Redesigning an antibody against an Imm33-like domain

The target is an Imm33-like domain-containing protein from Flavobacteriaceae.

Target sequence: MKENIESQKSICKKYNSEFKPLDGQLFVGIATDLEIEPINGLRHPAHGTMNGWYIWSGEWSDSDDFFKPICIEHLIEMQPEISKYLGLDIGFRFQIDSKGYEDVWFDEKITRLE

Starting antibody Fv, numbered sequentially along each chain: VH: QVQLQQSGPRLVRPSQTLSLTCAISGDSISNSGYAWSWIRQSPSRGLEWLGRTYYLSSWKDDYAVSVKSRITVNPDTSRNQFTLQLNSVTPEDTALYYCARAVYYSGPVENYFDYWGQGTLVTVSS VL: QSALTQPASVSGSPGQSITISCTGTSSDPIIWRLLSWYQQHPDKAPKVLLYEVSKRPSGVSSRFSGSKSGNTASLTISGLQAEDQADYHCSSRVSVSDLVFGGGTKLTVL

Modelled complex:
């Protein structure tokens, strides 16, 4: 757990983000399977039971059941490579693969709940 | 044919520790597909989830905010059982206590409780 | 109070259909996906009837059905039978550390 926080702070420093730790009482949204690459993530403000992170691969969908809730600990066990990005501030997005591709950027449009 | 069998004292004095045991037959406590939970029921609060233990590459636990400072749920893999310990009890802890197995929806997020113990009425009184 | 609210009691005659409501405070996707219903006879542990609003576990009669509208989930019992007389509880997880039950509804079969 402490190792995850240090890697999260390192990514925040690399991409000029404030470090925003997750609320362990809230869920991450995940599209199941994450079987293809690249893996995408984005962070909205927290809302209801969701901490604001949404993780998927493949085509994004507007359907209410596209994302399922997952605990932070379970997500990290399923996809350890994602862990270091989860400290990025609201508005940040990432795209990664298993071959070393990493793209992290800020998107002002997702900083609002709409 | 999963069965959950409860045991433990039915009378506990204020300030003492309430301890209950739930023995599992027909399944393994180490089965990573399930969580092992304690739920209590009283006339004033109805059904109240207290906490759980579960195995996900290591043993994990989660506790309700209302009891988090006083509760421990422990697995015992050698005896295939799990225990509830609730410290510093008051008469407000008087309730019917159940253990239950939870089926997951996604990750360790419960969907529903499919097997329940028989219930243990615990009275906290001087 | 993010409680799930249920009526204290409902009643019906054999053969009728009745509905028990469970009202939450928001349209939070977690509440509506994880909402389950339990039947509890006197002096017995609860038994799951429905999960994920409308899905039935194996062995549960199709007389029990579930639906949602807005921030209210509903359990419907069709073809009411004497053995349906029991308490009914809704439940959903609202955070990693919190799972909540509704206050329960006593069903009387007249």
């Amino acid at each position: 757990m402490k190792e995850n926080i240090e890697s999260q702070k390192s990514i925040c420093k690399k991409y000029n983000s404030e470090f925003k730790p997750l609320d362990g009482q809230l869920f991450v949204g995940i599209a199941t399977d994450l079987e293809i690459e690249p893996i995408n993530g984005l962070r909205h403000p927290a809302h209801g039971t969701m901490n604001g992170w949404y993780i998927w691969s493949g085509e994004w969908s507007d359907s209410d059941d596209f994302f399922k809730p997952i605990c932070i600990e379970h997500l990290i066990e399923m996809q350890p490579e994602i862990s270091k990005y989860l400290g990025l501030d609201i508005g940040f997005r990432f795209q990664i693969d298993s071959k070393g591709y990493e793209d992290v950027w800020f998107d002002e449009k997702i900083t609002r709940l709409e | 044919q999963v069965q959950l069998q409860q045991s433990g004292p039915r009378l506990v004095r204020p300030s003492q520790t309430l301890s209950l045991t739930c023995a599992i037959s027909g399944d393994s406590i180490s089965n990573s597909g399930y969580a092992w939970s304690w739920i209590r029921q009283s006339p004033s609060r109805g059904l109240e989830w207290l906490g759980r233990t579960y195995y996900l590459s290591s043993w994990k636990d989660d506790y309700a905010v209302s009891v988090k400072s006083r509760i421990t749920v422990n697995p015992d893999t050698s005896r295939n059982q799990f225990t509830l310990q609730l410290n510093s009890v008051t008469p407000e802890d008087t309730a019917l206590y159940y253990c239950a197995r939870a089926v997951y929806y996604s990750g360790p997020v419960e969907n529903y409780f499919d097997y329940w113990g028989q219930g243990t009425l615990v009275t906290v009184s001087s | 109070q993010s409680a799930l609210t249920q009526p204290a009691s409902v009643s019906g005659s054999p053969g009728q259909s009745i509905t028990i409501s469970c009202t939450g405070t928001s349209s939070d996707p977690i509440i509506w996906r994880l909402l389950s219903w339990y039947q509890q006879h006197p002096d017995k542990a609860p038994k799951v009837l429905l999960y994920e609003v409308s899905k039935r576990p194996s062995g549960v009669s199709s007389r029990f059905s579930g639906s949602k509208s807005g921030n209210t989930a509903s359990l419907t019992i069709s073809g009411l039978q004497a053995e349906d007389q029991a308490d009914y509880h809704c439940s959903s997880r609202v955070s990693v550390s919190d799972l909540v039950f509704g206050g329960g509804t006593k069903l009387t079969v007249l």

Every structure and binding change here is computed rather than measured, reflecting how a structure prediction model rates each variant's interface.

The first candidate combines heavy P108L with light V94F. Heavy Pro108, in CDR-H3, rests against the target's Cys71 and His74, while light Val94, in CDR-L3, grazes target Thr49. Computed binding goes up sharply, and both swaps enter the baseline. Leu108 lies against target Lys68 and Ile70, while Phe94 still only skims Thr49. Heavy Tyr104 reaches target His74 and light Ser95 hydrogen bonds to target Gln25, though heavy Ser106 loses its bond to the target's Pro69 backbone. Leucine's hydrophobic contacts are a plausible source of the gain, but neither swap can be credited separately.

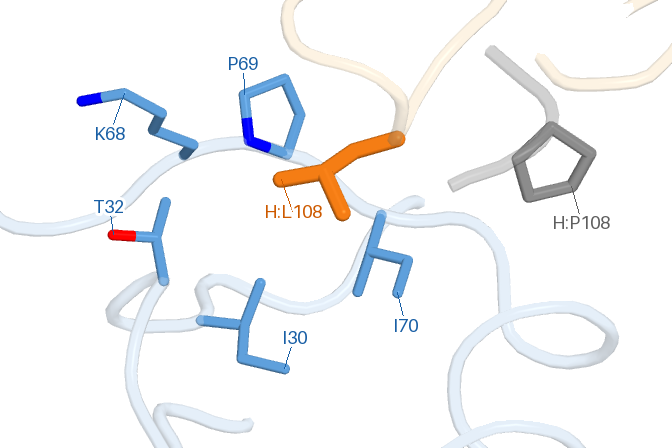
Heavy P108L near target Lys68, Pro69 and Ile70, with the old binder laid onto the new pose, the old side chain gray, the new one orange and target residues blue. Only one of the repeated predictions is pictured each time, with dashes for its possible hydrogen bonds; the text counts only contacts that most of the models share.

Heavy V109I enlarges a CDR-H3 valine that sits against the target's Phe27, Pro69 and Ile70. This candidate underperforms in silico, so valine stays. Isoleucine keeps Phe27 and Pro69 but loses Ile70. Its loop neighbors gain contact with target Cys71, while heavy Tyr54 and Tyr104 leave target His74. Even one extra carbon seems enough to reseat the loop less favorably.

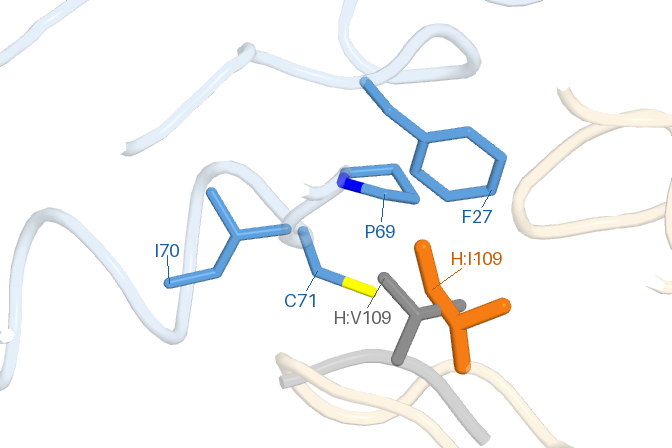
Heavy V109I with target Phe27, Pro69, Ile70 and Cys71.

In CDR-H2, heavy L56K replaces a leucine lying across the target's helical residues Glu73, His74 and Glu77. Predicted binding is greatly reduced, and the swap is dropped. Lysine touches only His74 and forms no salt bridge with either glutamate. Leucine probably suits this spot because it covers the nonpolar parts of those side chains.

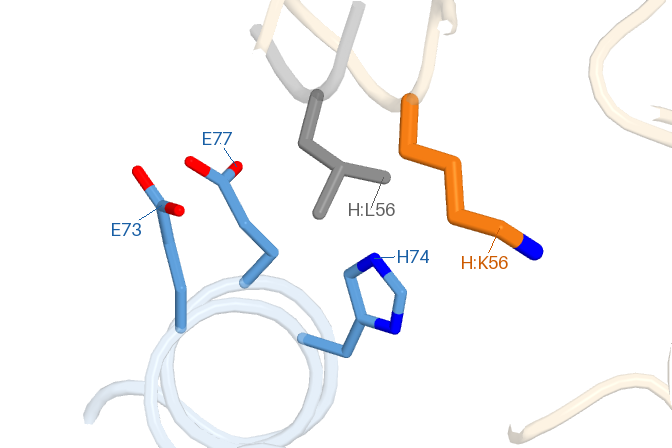
Heavy L56K beside target Glu73, His74 and Glu77.

Heavy L108Y puts an aromatic ring where leucine meets the target's Lys68 and Ile70. Predicted binding is essentially unchanged, and the baseline keeps leucine. Tyrosine retains Ile70, reaches target Ile30 and Met78, and hydrogen bonds to target Asp33. However, it gives up Lys68, and light Ser95 loses its bond to target Gln25. There appears to be room for a ring, with the gains and losses roughly canceling.

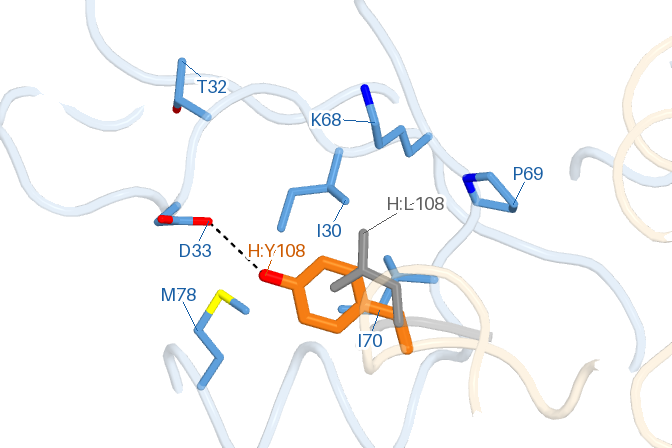
Heavy L108Y among target Ile30, Asp33, Lys68, Ile70 and Met78.

Light D28Q changes a CDR-L1 aspartate that nestles against the target's Gly48 and Thr49, hydrogen bonding to both the backbone and side chain of Thr49. By the model, this candidate is much less likely to bind, and it is set aside. Glutamine finds no stable contact. Light Pro29 and Ile31 pick up target Gly48 and Phe27, respectively, but light Ile30 leaves target Met50 and Pro69. The short, charged aspartate may be holding the whole loop in position.

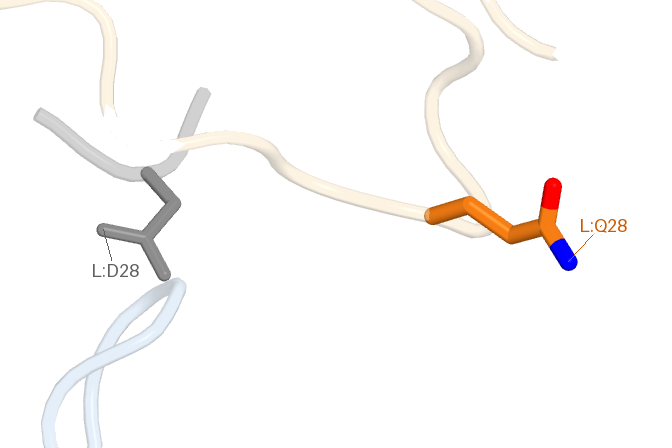
Light D28Q, with the old binder laid onto the new pose.

Heavy Y54I replaces a CDR-H2 tyrosine that leans on the target's His74. Computed binding goes down, leaving the baseline as it is. Isoleucine makes no lasting contact, heavy Leu56 loses target Glu77, and heavy Lys60 loses its salt bridge to target Glu73. The shorter, branched side chain probably cannot span the distance to the helix.

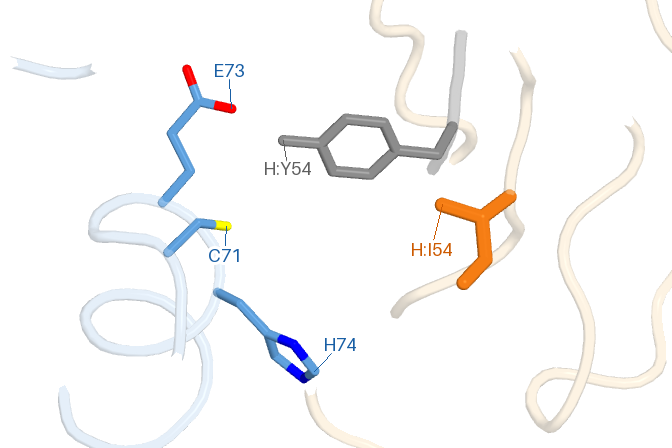
Heavy Y54I with target Cys71, Glu73 and His74.

Heavy Y54R exchanges that same tyrosine, still against target His74, for arginine. The swap is predicted to boost binding and joins the baseline. Arg54 forms salt bridges with target Glu73 and Glu77. Elsewhere, the heavy Leu108 backbone hydrogen bonds to His74 and light Val96 reaches target Cys71, although heavy Tyr104 leaves His74 and heavy Val109 leaves target Ile70. Arginine likely supplies both the reach that isoleucine lacks and a charge that complements the acidic helix.

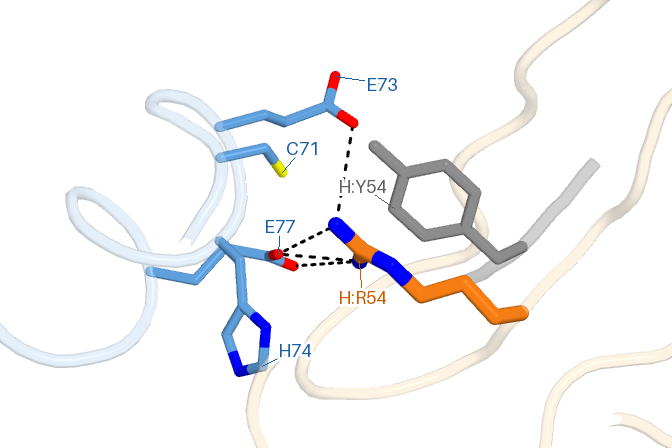
Heavy Y54R with target Glu73, His74 and Glu77.

Heavy N111E adds a negative charge in CDR-H3, at an asparagine with no consistent target contact. Predicted binding falls steeply, so asparagine remains. Glutamate does not engage the target either, but heavy Arg54 and Lys60 both lose their interactions with target Glu77. The effect looks indirect, perhaps through a change in loop shape or an unfavorable charge near an acidic surface.

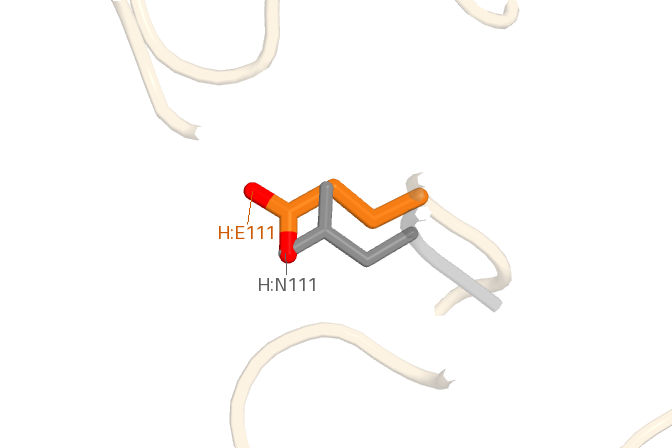
A close view of heavy N111E.

Light I31A trims a CDR-L1 isoleucine that rests on the target's Thr49. This is predicted to diminish binding and is not kept. Alanine only brushes Thr49, and light Val96 loses target Cys71. A salt bridge gained between heavy Lys60 and target Glu77 does not make up the difference. Isoleucine's bulk probably helps fill the space beside the target loop.

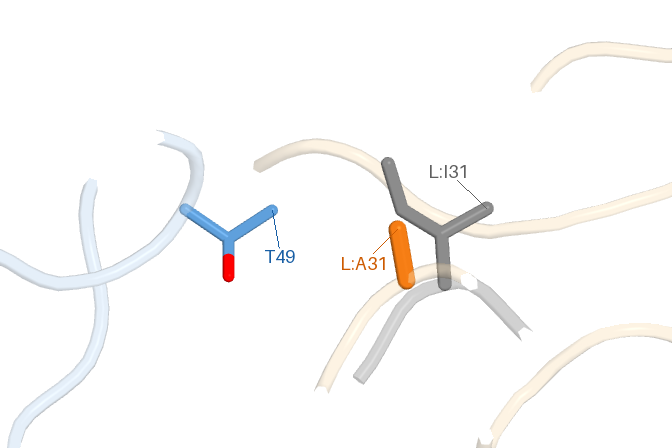
Light I31A next to target Thr49.

Light D28S puts a small hydroxyl side chain in place of the aspartate that hydrogen bonds to target Thr49. The candidate underperforms badly in silico, and aspartate stays. Serine has no steady hold on the target, light Ile31 picks up target Phe27 and Pro69, and heavy Arg54 and Leu56 lose target Glu77. As with glutamine, polarity alone seems unable to replace the carboxylate.

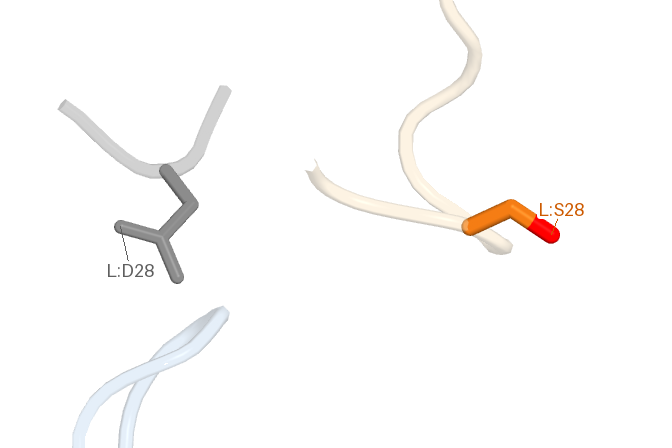
Light D28S, with the old binder superimposed on the new pose.

Another candidate pairs light I30L with light V96M. Light Ile30 touches the target's Met50 and Pro69. Light Val96, in CDR-L3, fits against target Gln25, Phe27 and Cys71 and shares a backbone hydrogen bond with Gln25. Computed binding drops sharply, and neither swap is carried forward. The model cannot place this antibody with confidence, so there are no reliable contacts to explain the loss or assign it to either swap.

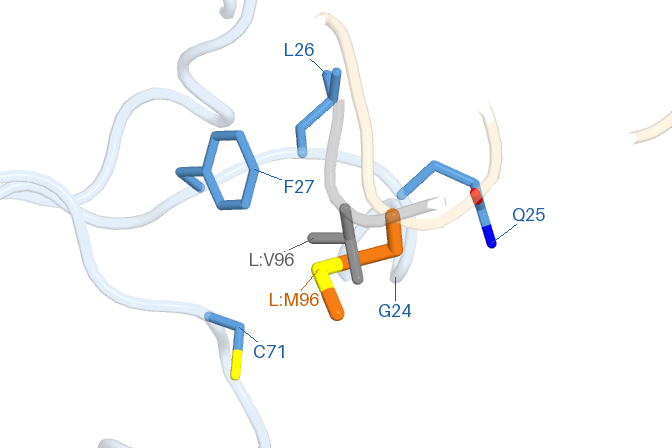
Light V96M from the paired swap, with target Gln25, Phe27 and Cys71.

Light V96M is then made alone, at the valine beside target Gln25, Phe27 and Cys71. Predicted binding is again greatly reduced, so valine is retained. Methionine keeps the same partners and the backbone bond, but heavy Arg54 loses its salt bridge to target Glu77, which pairs with heavy Lys60 instead. The longer side chain may nudge the antibody out of position. This swap is enough for a large loss, which leaves the effect of light I30L unknown.

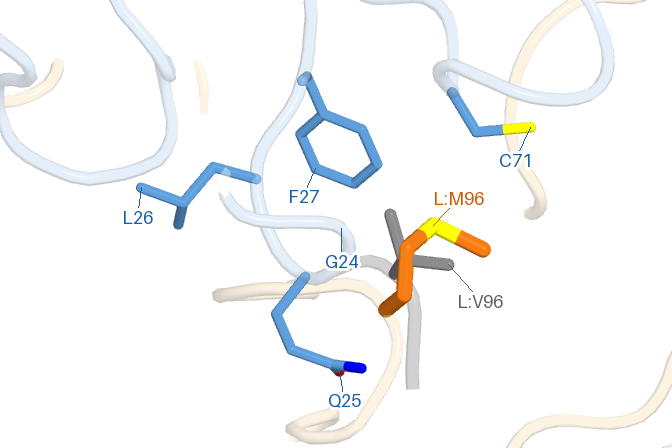
Light V96M alone, with target Gln25, Phe27 and Cys71.

Light R33Y replaces a CDR-L1 arginine that hydrogen bonds to the target backbone at Asp64 and Phe67. The model finds this candidate far less likely to bind, and the baseline stands. Tyrosine makes neither bond and only grazes target Asp65, while heavy Arg54 and Lys60 lose their interactions with target Glu77. Arginine's forked tip can donate to separate backbone carbonyls at once, a job that a tyrosine hydroxyl probably cannot take over.

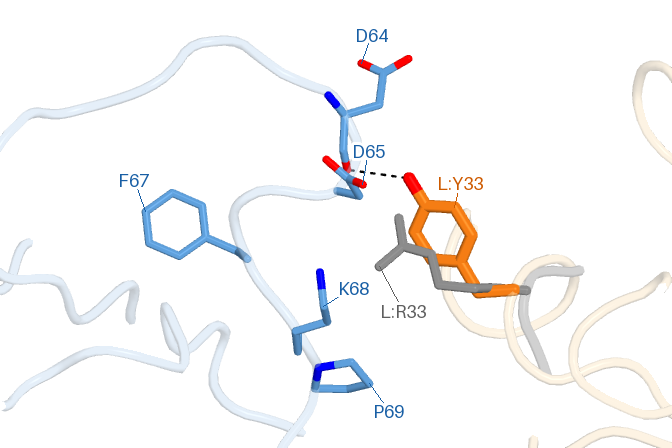
Light R33Y near target Asp64, Asp65 and Phe67.

Light D28E lengthens the aspartate bonded to target Thr49 by one carbon and keeps its charge. Computed binding goes down by a wide margin, and the swap is discarded. Glutamate still touches Thr49 and bonds to its side chain, but the bond to its backbone is gone. Glutamine and serine lose that bond too, suggesting that this site depends on a carboxylate at exactly aspartate's reach.

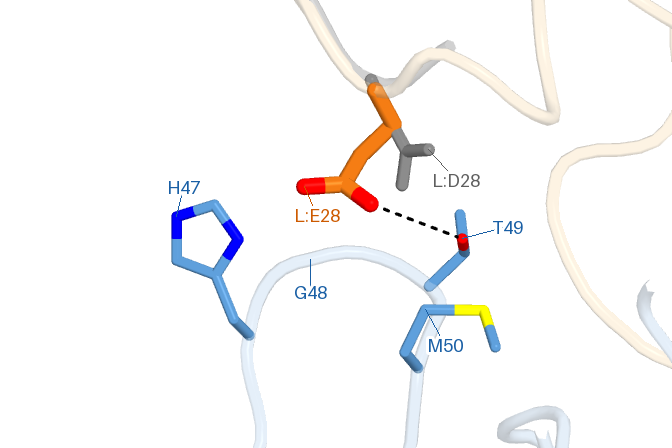
Light D28E beside target Gly48, Thr49 and Met50.

Heavy G107D adds a side chain to a CDR-H3 glycine in glancing contact with target His74. It is predicted to diminish binding severely, so glycine stays. Aspartate also just brushes His74, and the contacts do not explain the result. The loop may need glycine's backbone freedom, or it may tolerate a negative charge poorly.

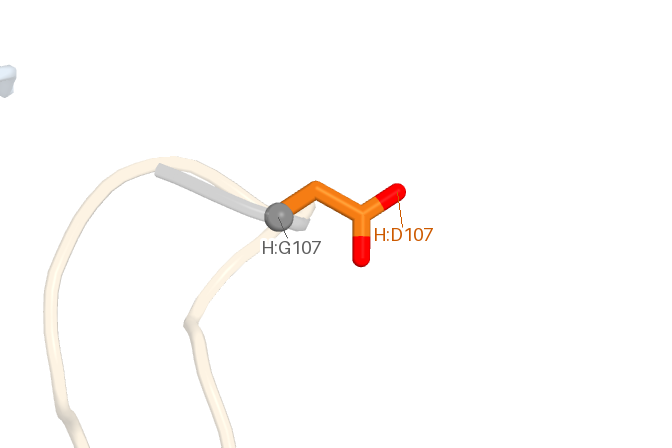
A close view of heavy G107D.

Light L99W puts tryptophan at a CDR-L3 leucine that has no lasting contact with the target. This candidate outperforms the baseline in silico and takes its place. Tryptophan makes no steady contact either, but heavy Val109 regains target Ile70 and light Ile30 reaches target Phe27. The large ring may brace the binding loops from within the antibody.

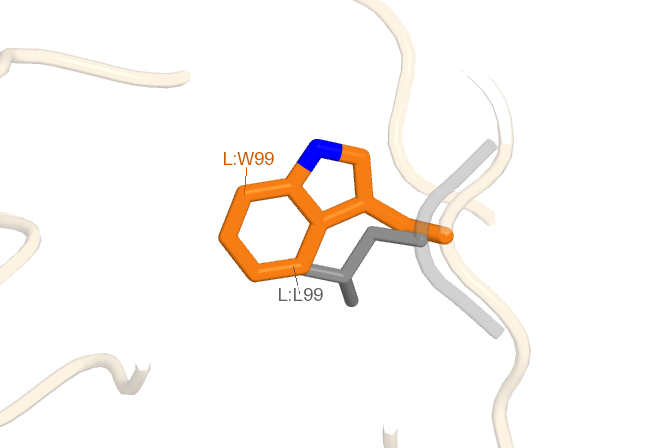
A close view of light L99W.

Light S97G removes the side chain of a CDR-L3 serine that hydrogen bonds to target Gln25 through both its backbone and its hydroxyl. Predicted binding is reduced, and serine is kept. Glycine preserves only the backbone bond, and heavy Arg54, heavy Leu56 and light Ile30 lose target Glu73, Glu77 and Phe27, respectively. The missing hydroxyl and a looser loop could both contribute.

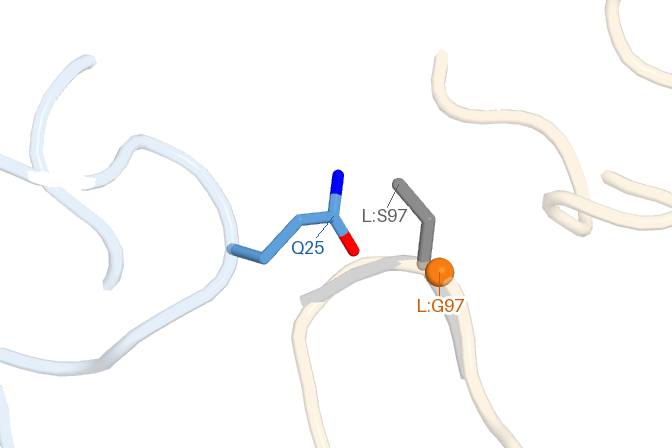
Light S97G with target Gln25.

The best design overall carries heavy Y54R and P108L together with light V94F and L99W. Its predicted binding is greatly improved over the start, and its interface is modeled with confidence.

Final sequence: VH: QVQLQQSGPRLVRPSQTLSLTCAISGDSISNSGYAWSWIRQSPSRGLEWLGRTRYLSSWKDDYAVSVKSRITVNPDTSRNQFTLQLNSVTPEDTALYYCARAVYYSGLVENYFDYWGQGTLVTVSS VL: QSALTQPASVSGSPGQSITISCTGTSSDPIIWRLLSWYQQHPDKAPKVLLYEVSKRPSGVSSRFSGSKSGNTASLTISGLQAEDQADYHCSSRFSVSDWVFGGGTKLTVL

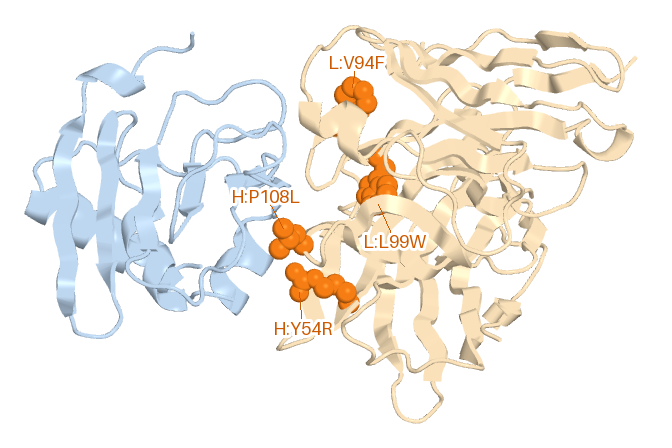
The whole final complex, with the target pale blue, the binder pale orange and the side chains that differ from the start as orange spheres.

On the heavy chain, the predictions favor a long, positive Arg54 to pair with the target's helical Glu73 and Glu77, next to a nonpolar Leu56 against His74 and Glu77. Heavy Ser57 and Lys60 also meet this helix. The target strand from Lys68 to Ile70 is covered by heavy Tyr105, Ser106, Leu108 and Val109. Heavy position 108 accepts leucine or tyrosine about equally, while 109 does better with the smaller valine than with isoleucine.

On the light chain, the predictions favor precise hydrogen bonds: Asp28 to target Thr49, Arg33 to the target backbone at Asp64 and Phe67, and Ser95, Ser97 and the Val96 backbone to target Gln25. Branched hydrophobic side chains fill in around them, with light Ile30 and Val96 sharing target Phe27 and light Ile31 against Thr49. Tryptophan is favored at light 99, apparently as indirect support.

The changes to avoid, by the model, are altering the length or charge of light Asp28, putting tyrosine at light 33 or methionine at light 96, and trimming light Ile31 or Ser97. On the heavy chain, they are isoleucine at 54, lysine at 56, and acidic residues at 107 or 111, even though those last positions have little or no contact with the target.